# Side chains at the interface of a minibinder and a RelE/ParE family toxin

The target is a type II toxin-antitoxin system RelE/ParE family toxin from Bacteroidota: MEKRFEVVFLEQAIDFMSKVDKKAKAKIYYNLDKAKLGLDPKLFKKLTDDIWEFRTKYAGLQYRLFAFWDRTGKTETLVILTHGMVKKTDKVPKAEIEKAKQIRTEYFEQ

The starting design is an 81-residue minibinder: SLFVKLVMMAFEIMGLAWKYMAPDLSKKEKKKTWKKFLKGIKDFIKLFEKRKGELSKKKVKMLEDMLKEIRELGAEMKKMQ

Predicted starting complex, target first:
Amino acid sequence: MEKRFEVVFLEQAIDFMSKVDKKAKAKIYYNLDKAKLGLDPKLFKKLTDDIWEFRTKYAGLQYRLFAFWDRTGKTETLVILTHGMVKKTDKVPKAEIEKAKQIRTEYFEQ
Amino acid sequence: SLFVKLVMMAFEIMGLAWKYMAPDLSKKEKKKTWKKFLKGIKDFIKLFEKRKGELSKKKVKMLEDMLKEIRELGAEMKKMQ
């Protein structure tokens, strides 16, 4: 199957992943690969406005990686990962969504 | 950047480990995934050792920690063989 997008990790997303347990990291990246092929659409969902989330459950924890689309390239569609969190409540905090929006704004201003 | 490239290589290797440990993977796909995992490690180490002098101490430490985690995942995969 052909990839639908490529994933790019921004520095705060790398920082988050560096602090995650090794098996959780492995599952998160595996799920990113599945989402790139469109194999499991529940793994990658629109959250609000221009912000999307990748979802992974491992060992009773719910991991979120926030992202946005970059379709400005001629040959490749990118999904840009802004940062991540371990979800502690039923809702993603508004502050995390606003952080992703700010990172997106800075990305496109470059 | 070199750092981001090495980080992405390391993440890809970890994803292969998870794929390998999946309960539904066929014997043929397990063999293929194991070969990709080993090749990924070899390629990572080659690039990292060749160019680690270009990286800060903090970045080198992070990549060394990731390699340690990858080796631990490899040991778990071997136990399943």
């Amino acid at each position: 199957m052909e990839k639908r997008f490529e994933v790019v990790f921004l520095e705060q997303a790398i920082d988050f992943m560096s602090k995650v347990d090794k098996k959780a990291k492995a599952k998160i990246y595996y799920n990113l690969d599945k989402a790139k092929l469109g194999l499991d659409p529940k793994l990658f969902k629109k959250l609000t406005d221009d912000i999307w989330e990748f979802r992974t459950k491992y060992a009773g924890l719910q991991y979120r990686l926030f992202a946005f689309w970059d379709r400005t390239g001629k040959t490749e569609t990118l999904v840009i990962l802004t940062h991540g969190m371990v979800k502690k409540t039923d809702k993603v905090p508004k502050a995390e969504i606003e952080k992703a929006k700010q990172i997106r704004t800075e990305y496109f201003e470059q | 950047s070199l750092f981001v490239k090495l980080v992405m290589m390391a993440f890809e290797i970890m994803g292969l480990a998870w794929k390998y440990m999946a309960p539904d993977l066929s014997k043929k796909e397990k063999k293929k995934t194991w070969k990709k995992f080993l090749k990924g490690i070899k390629d990572f180490i080659k690039l990292f050792e060749k160019r680690k002098g270009e990286l800060s101490k903090k970045k080198v430490k992070m990549l060394e920690d990731m390699l340690k985690e990858i080796r631990e995942l490899g040991a778990e995969m071997k136990k399943m063989q």

The binder's helix 1 lies across the target's Phe9, Ile14, Met17, Ala26, Tyr29, Tyr30 and Tyr58, while its helix 3 faces Ser18, Lys22, Lys23 and Lys25. All structures and outcomes here are computed predictions, untested by experiment. Each design is compared with the parent sequence, meaning the best design up to that point.

## Helix 1 and the adjoining loop

Is the M14Q design predicted to bind worse than the parent sequence?

Result: Yes, far worse. Binder Met14 rests against the target's Lys25 and Ala26, as does the glutamine. Since the neighbours are unchanged, the likely cost is placing a polar amide against nonpolar carbon atoms.

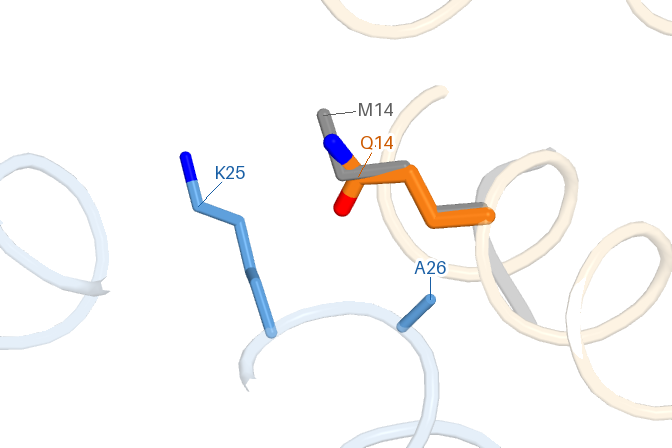
M14Q beside target Lys25 and Ala26, with the old side chain gray, the new one orange and target residues blue. Only one of the repeated predictions is pictured each time, with dashes for its possible hydrogen bonds; a bond that most other predictions lack is treated as absent in the text.

Does M8L disrupt the binder's modelled association with the target?

Result: Yes, severely. Binder Met8 touches target Phe9, but with leucine the binder cannot be placed reliably. A branched side chain may fit less easily here than flexible methionine.

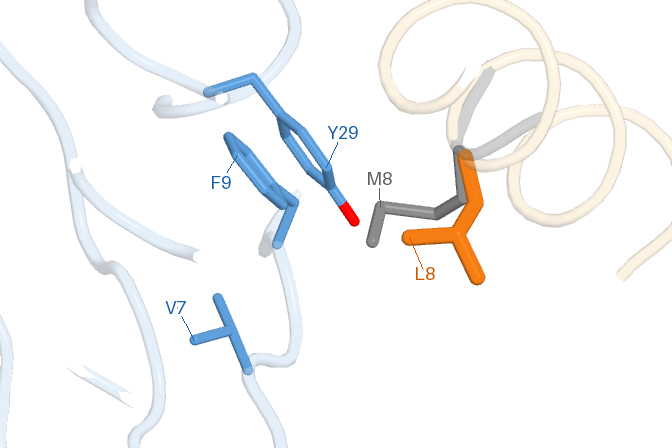
M8L laid onto the parent's pose, near target Val7, Phe9 and Tyr29.

Judge V4Y/G15W: does predicted binding drop?

Result: Yes, steeply. Binder Val4 grazes target Ile14, and Gly15 grazes Ala26, Tyr29 and Tyr30. The new design has no dependable binding position. Tryptophan may overfill the space beside glycine, although neither replacement is tested alone.

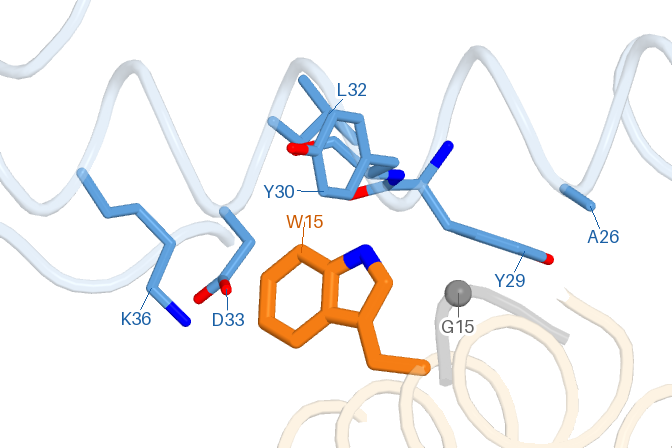
G15W with target Ala26, Tyr29, Tyr30 and Asp33.

How would you characterise the binding outcome of A22L?

Result: Greatly improved predicted binding. Ala22, in a binder loop, has no lasting contact with the target, whereas leucine reaches target Tyr30. The longer nonpolar side chain probably shields more of that ring from water. A22L is carried forward into the parent sequence.

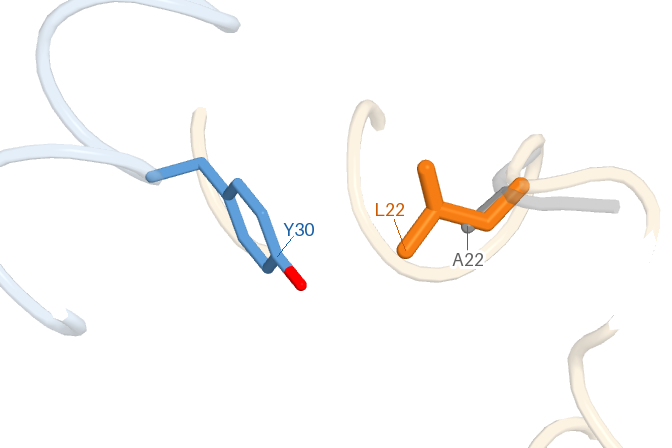
A22L beside target Tyr30.

## Helix 3 and the target's lysines

Is E69N expected to bind worse than the parent sequence?

Result: Yes, much worse. Binder Glu69 lies against target Lys22 and forms a salt bridge with Lys25. Shorter, neutral asparagine keeps only the Lys22 contact. Losing the charge pair apparently outweighs a contact gained between binder Met8 and target Phe9.

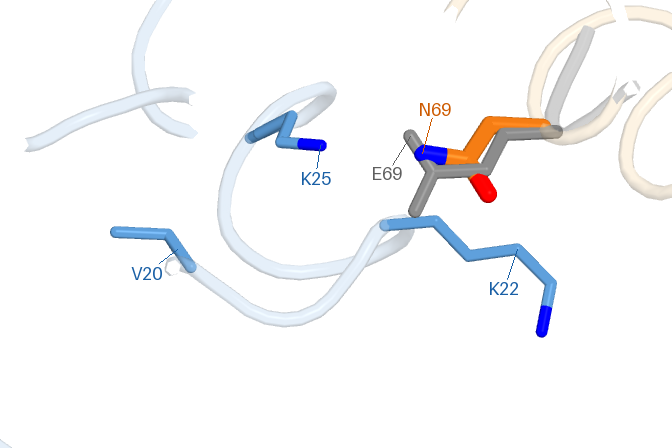
E69N with target Val20, Lys22 and Lys25.

Does L73E disrupt the predicted association?

Result: Yes, strongly. Binder Leu73 leans on target Lys22. Glutamate instead pairs with Lys25, and the binder sits differently. The new salt bridge seems a poor substitute for nonpolar packing along a lysine's carbon chain.

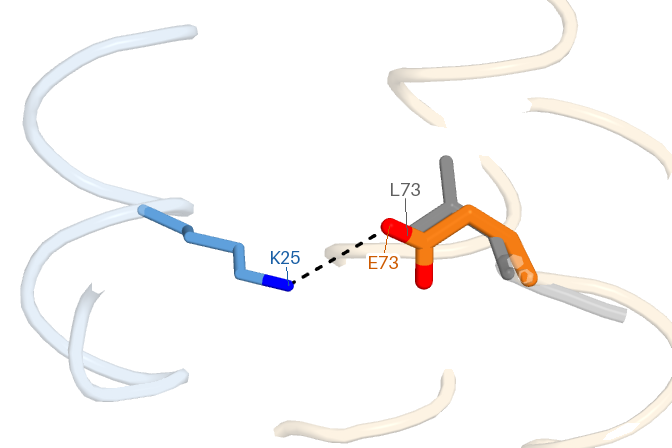
L73E near target Lys25, with the parent binder laid onto the new pose.

## Helix 1 and the target's aromatic residues

Judge F11I/W18K: does computed binding fall?

Result: Yes, sharply. Binder Phe11 meets target Phe9, Met17 and Tyr29, while Trp18 spans Ala26, Lys27, Tyr30 and Tyr58. Without these two aromatic side chains, no trustworthy complex emerges. A positive charge near target Lys27 could be unfavorable, but the two effects cannot be separated.

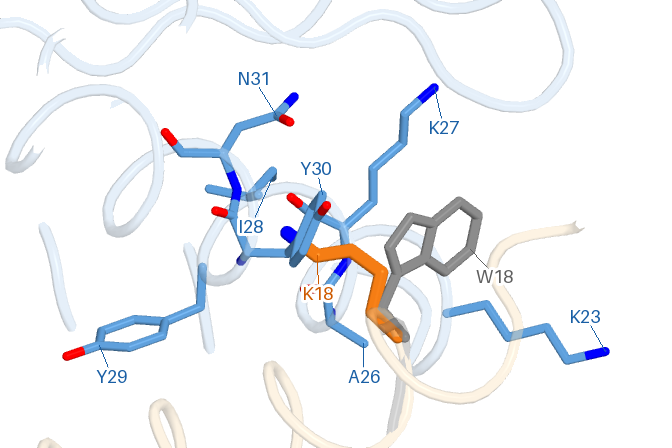
W18K laid onto the parent's pose, near target Ala26, Lys27 and Tyr30.

What is the binding outcome of W18H?

Result: Greatly impaired predicted binding. With histidine, the binder's placement becomes uncertain. Its smaller, more polar ring probably cannot cover the target patch that Trp18 occupies around Ala26, Tyr30 and Tyr58.

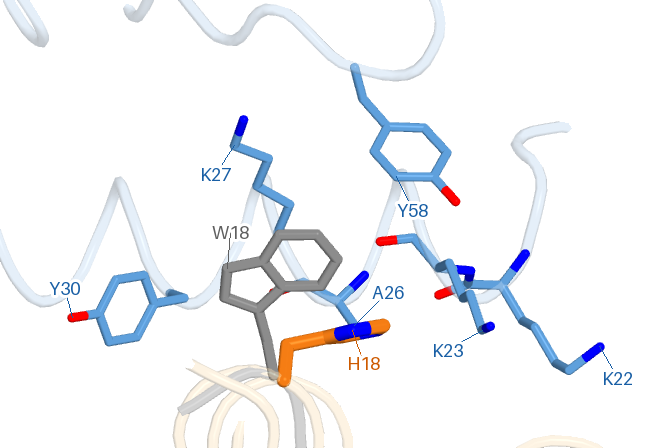
W18H laid onto the parent's pose, near target Ala26, Lys27, Tyr30 and Tyr58.

Is E12W/W18Y predicted to bind worse than the parent sequence?

Result: Yes, far worse. Binder Trp12 touches target Tyr29 as Glu12 does. Tyr18 retains target Ala26, Lys27 and Tyr30 but loses Tyr58, and binder Met8 picks up Phe9 and Tyr29. These added contacts evidently fail to compensate for the replacements.

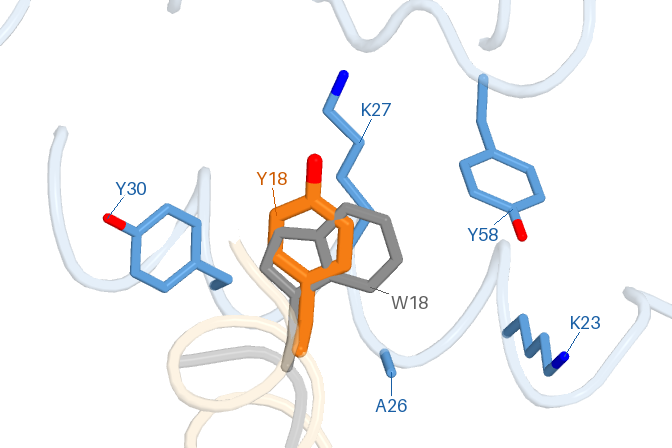
W18Y in the E12W/W18Y design, with target Ala26, Lys27, Tyr30 and Tyr58.

Does W18Y alone disrupt the modelled association?

Result: Yes, it weakens. Tyrosine again misses target Tyr58, suggesting that tryptophan's larger ring system matters, and binder Met62 loses target Ser18. The decline is milder than with E12W included, which implies that Trp12 adds a penalty its contacts do not explain.

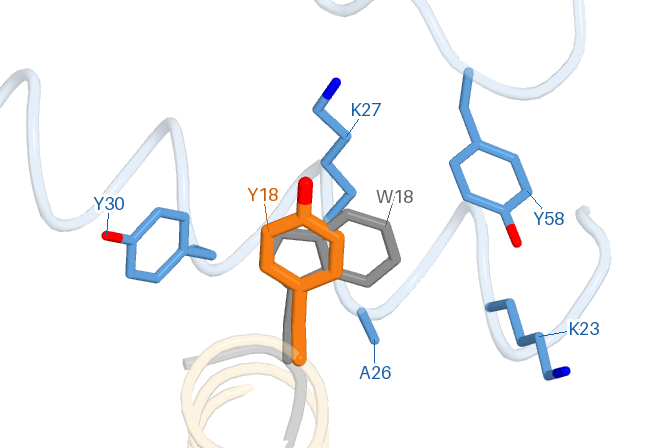
W18Y alone, with target Ala26, Lys27, Tyr30 and Tyr58.

Judge F11W: does predicted binding drop?

Result: Yes, by a wide margin. Tryptophan keeps Phe11's target partners, Phe9, Met17 and Tyr29, and adds Ile14, while binder Met8 gains target Phe9. The contacts do not account for the decline, though the larger ring may crowd the interface.

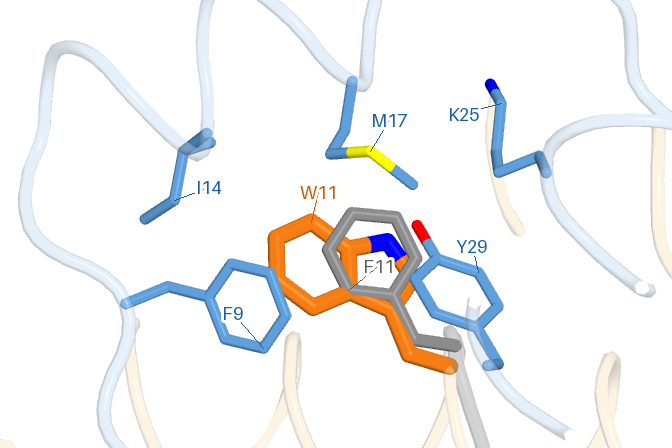
F11W among target Phe9, Ile14, Met17 and Tyr29.

How would you characterise the binding outcome of E12L/K19R?

Result: Severely impaired predicted binding. Binder Glu12 and Lys19 lie against target Tyr29 and Tyr30, respectively. The replacements remove one charge and broaden another into a guanidinium group, but without a reliable bound structure the cause stays unclear.

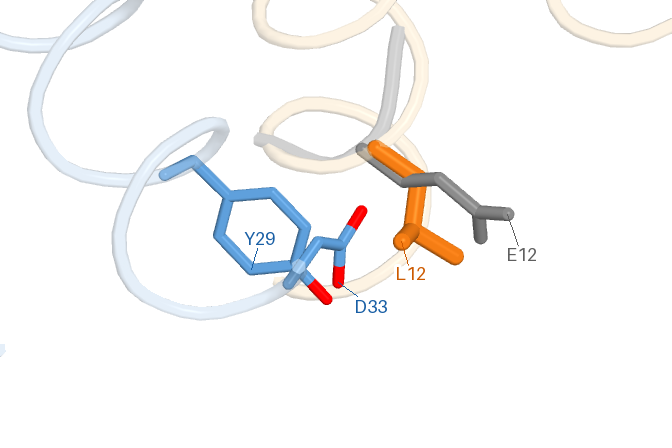
E12L laid onto the parent's pose, near target Tyr29 and Asp33.

Is M8F/G15E expected to bind worse than the parent sequence?

Result: Yes, much worse. In this parent, binder Met8 contacts target Val8, and Gly15 skims Ala26, Tyr29 and Tyr30. The new design has no convincing docked position. Both designs that enlarge Gly15 fare badly, which would fit a tight space, but each carries a second replacement.

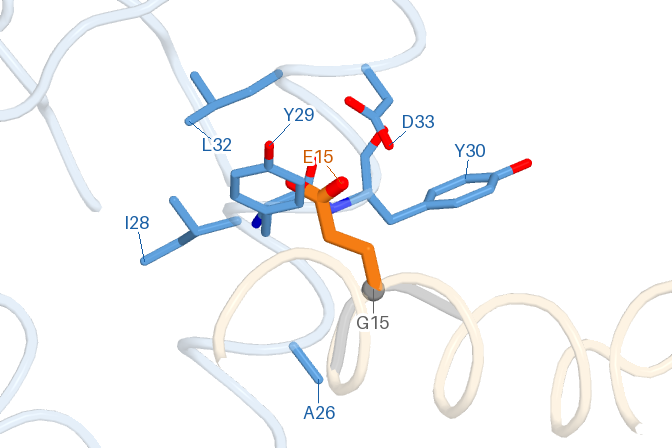
G15E laid onto the parent's pose, near target Ala26, Tyr29, Tyr30 and Asp33.

## Across helices 1 and 3

Does F11A/K79A disrupt the predicted association?

Result: No, it is promoted. Binder Ala11 keeps target Tyr29 but gives up Phe9 and Met17. Position 79, in helix 3, makes no persistent target contact before or after. Elsewhere, binder Met14 gains target Tyr29 and Leu73 gains Lys23, while Glu12 loses Tyr29 and Met62 loses Ser18. A smaller residue 11 may let the helices settle differently, though neither replacement can be credited alone. Both join A22L in the parent sequence.

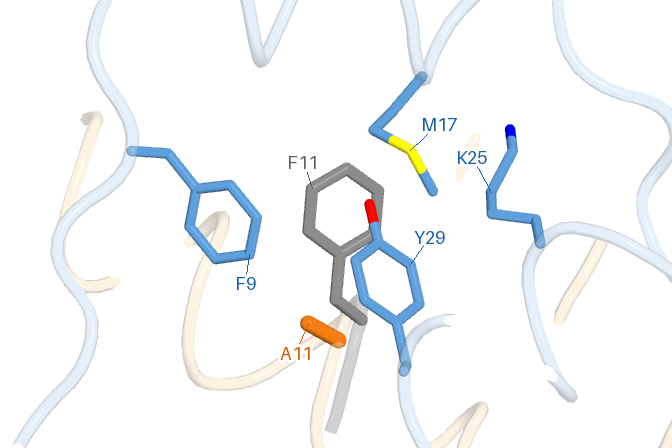
F11A with target Phe9, Met17, Lys25 and Tyr29.

Judge K19V/E69Q: does computed binding fall?

Result: Yes, steeply. In the parent, binder Lys19 touches target Tyr30, and Glu69 touches Lys22 and pairs with Lys25. The new complex is too uncertain to interpret. Glutamine removes the charge, as asparagine does, and valine is a poor helix former, so either could contribute.

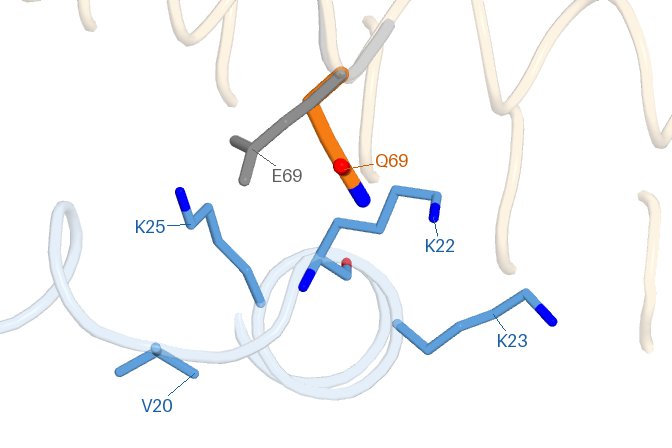
E69Q laid onto the parent's pose, near target Lys22, Lys23 and Lys25.

What is the binding outcome of V7A?

Result: Greatly impaired predicted binding. The binder's Val7 sits against target Ile14. With alanine, the binder lies differently, and this position only brushes the target's Val7 and Val8. Valine's nonpolar bulk probably helps hold helix 1 in place.

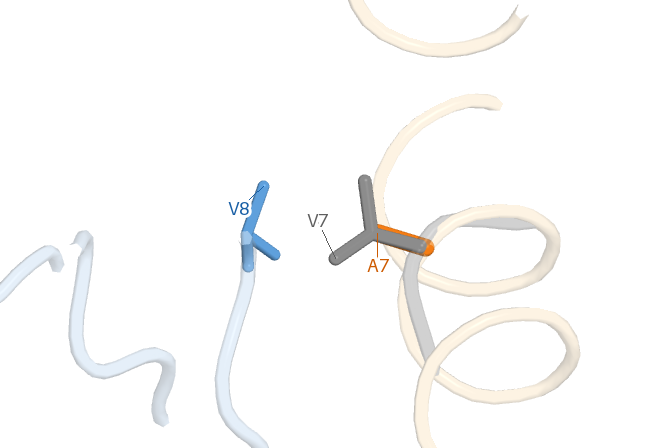
V7A near target Val8, with the parent binder laid onto the new pose.

Is V4F/E72W predicted to bind worse than the parent sequence?

Result: Yes, far worse. Binder residue 4 just grazes target Phe9 either way. Trp72 lies against target Lys22 and Lys23 but lacks Glu72's salt bridge to Lys22. The binder shifts, taking its Phe3 and Val7 off target Ile14 and its Leu73 off Lys22. Lost charge, added bulk or both may be responsible.

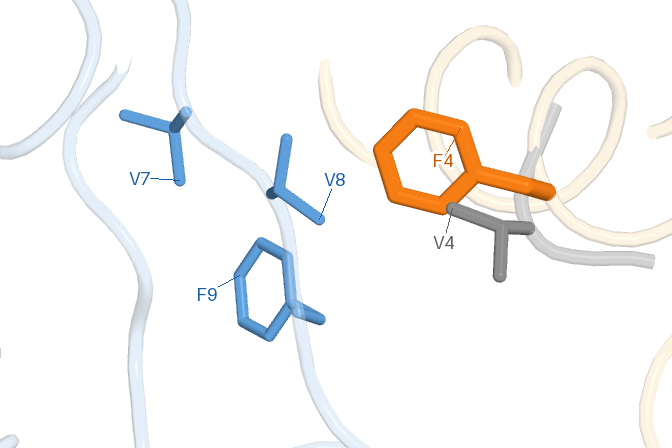
V4F beside target Val7, Val8 and Phe9.

## The whole interface

The best design overall is F11A/A22L/K79A, predicted to bind far better than the start and modelled with a confident interface: SLFVKLVMMAAEIMGLAWKYMLPDLSKKEKKKTWKKFLKGIKDFIKLFEKRKGELSKKKVKMLEDMLKEIRELGAEMKAMQ

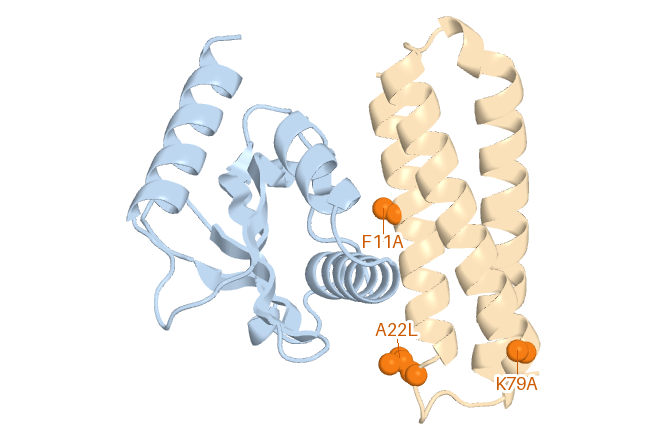
The final complex, with the target pale blue, the binder pale orange and the F11A/A22L/K79A side chains as orange spheres.

The predictions favor a largely nonpolar face on binder helix 1: Phe3 and Val7 against target Ile14, Met8 against Phe9, and Met14 against Lys22, Lys25, Ala26 and Tyr29. Tryptophan is preferred at binder position 18, where it reaches target Tyr58 and shares Tyr30 with binder Lys19 and the loop's Leu22. On helix 3, they favor acidic Glu69, Glu72 and Glu76 opposite target Lys25, Lys22 and Lys23, respectively, with nonpolar Leu73 among them.

They disfavor glutamine at binder position 14, leucine at 8, alanine at 7, smaller rings at 18, a neutral amide at 69 and an acid at 73. Keeping positions 11 and 15 small also appears favorable, although much of that evidence comes from paired replacements. Extra bulk deserves caution even when it adds contacts, as tryptophan at 11 shows.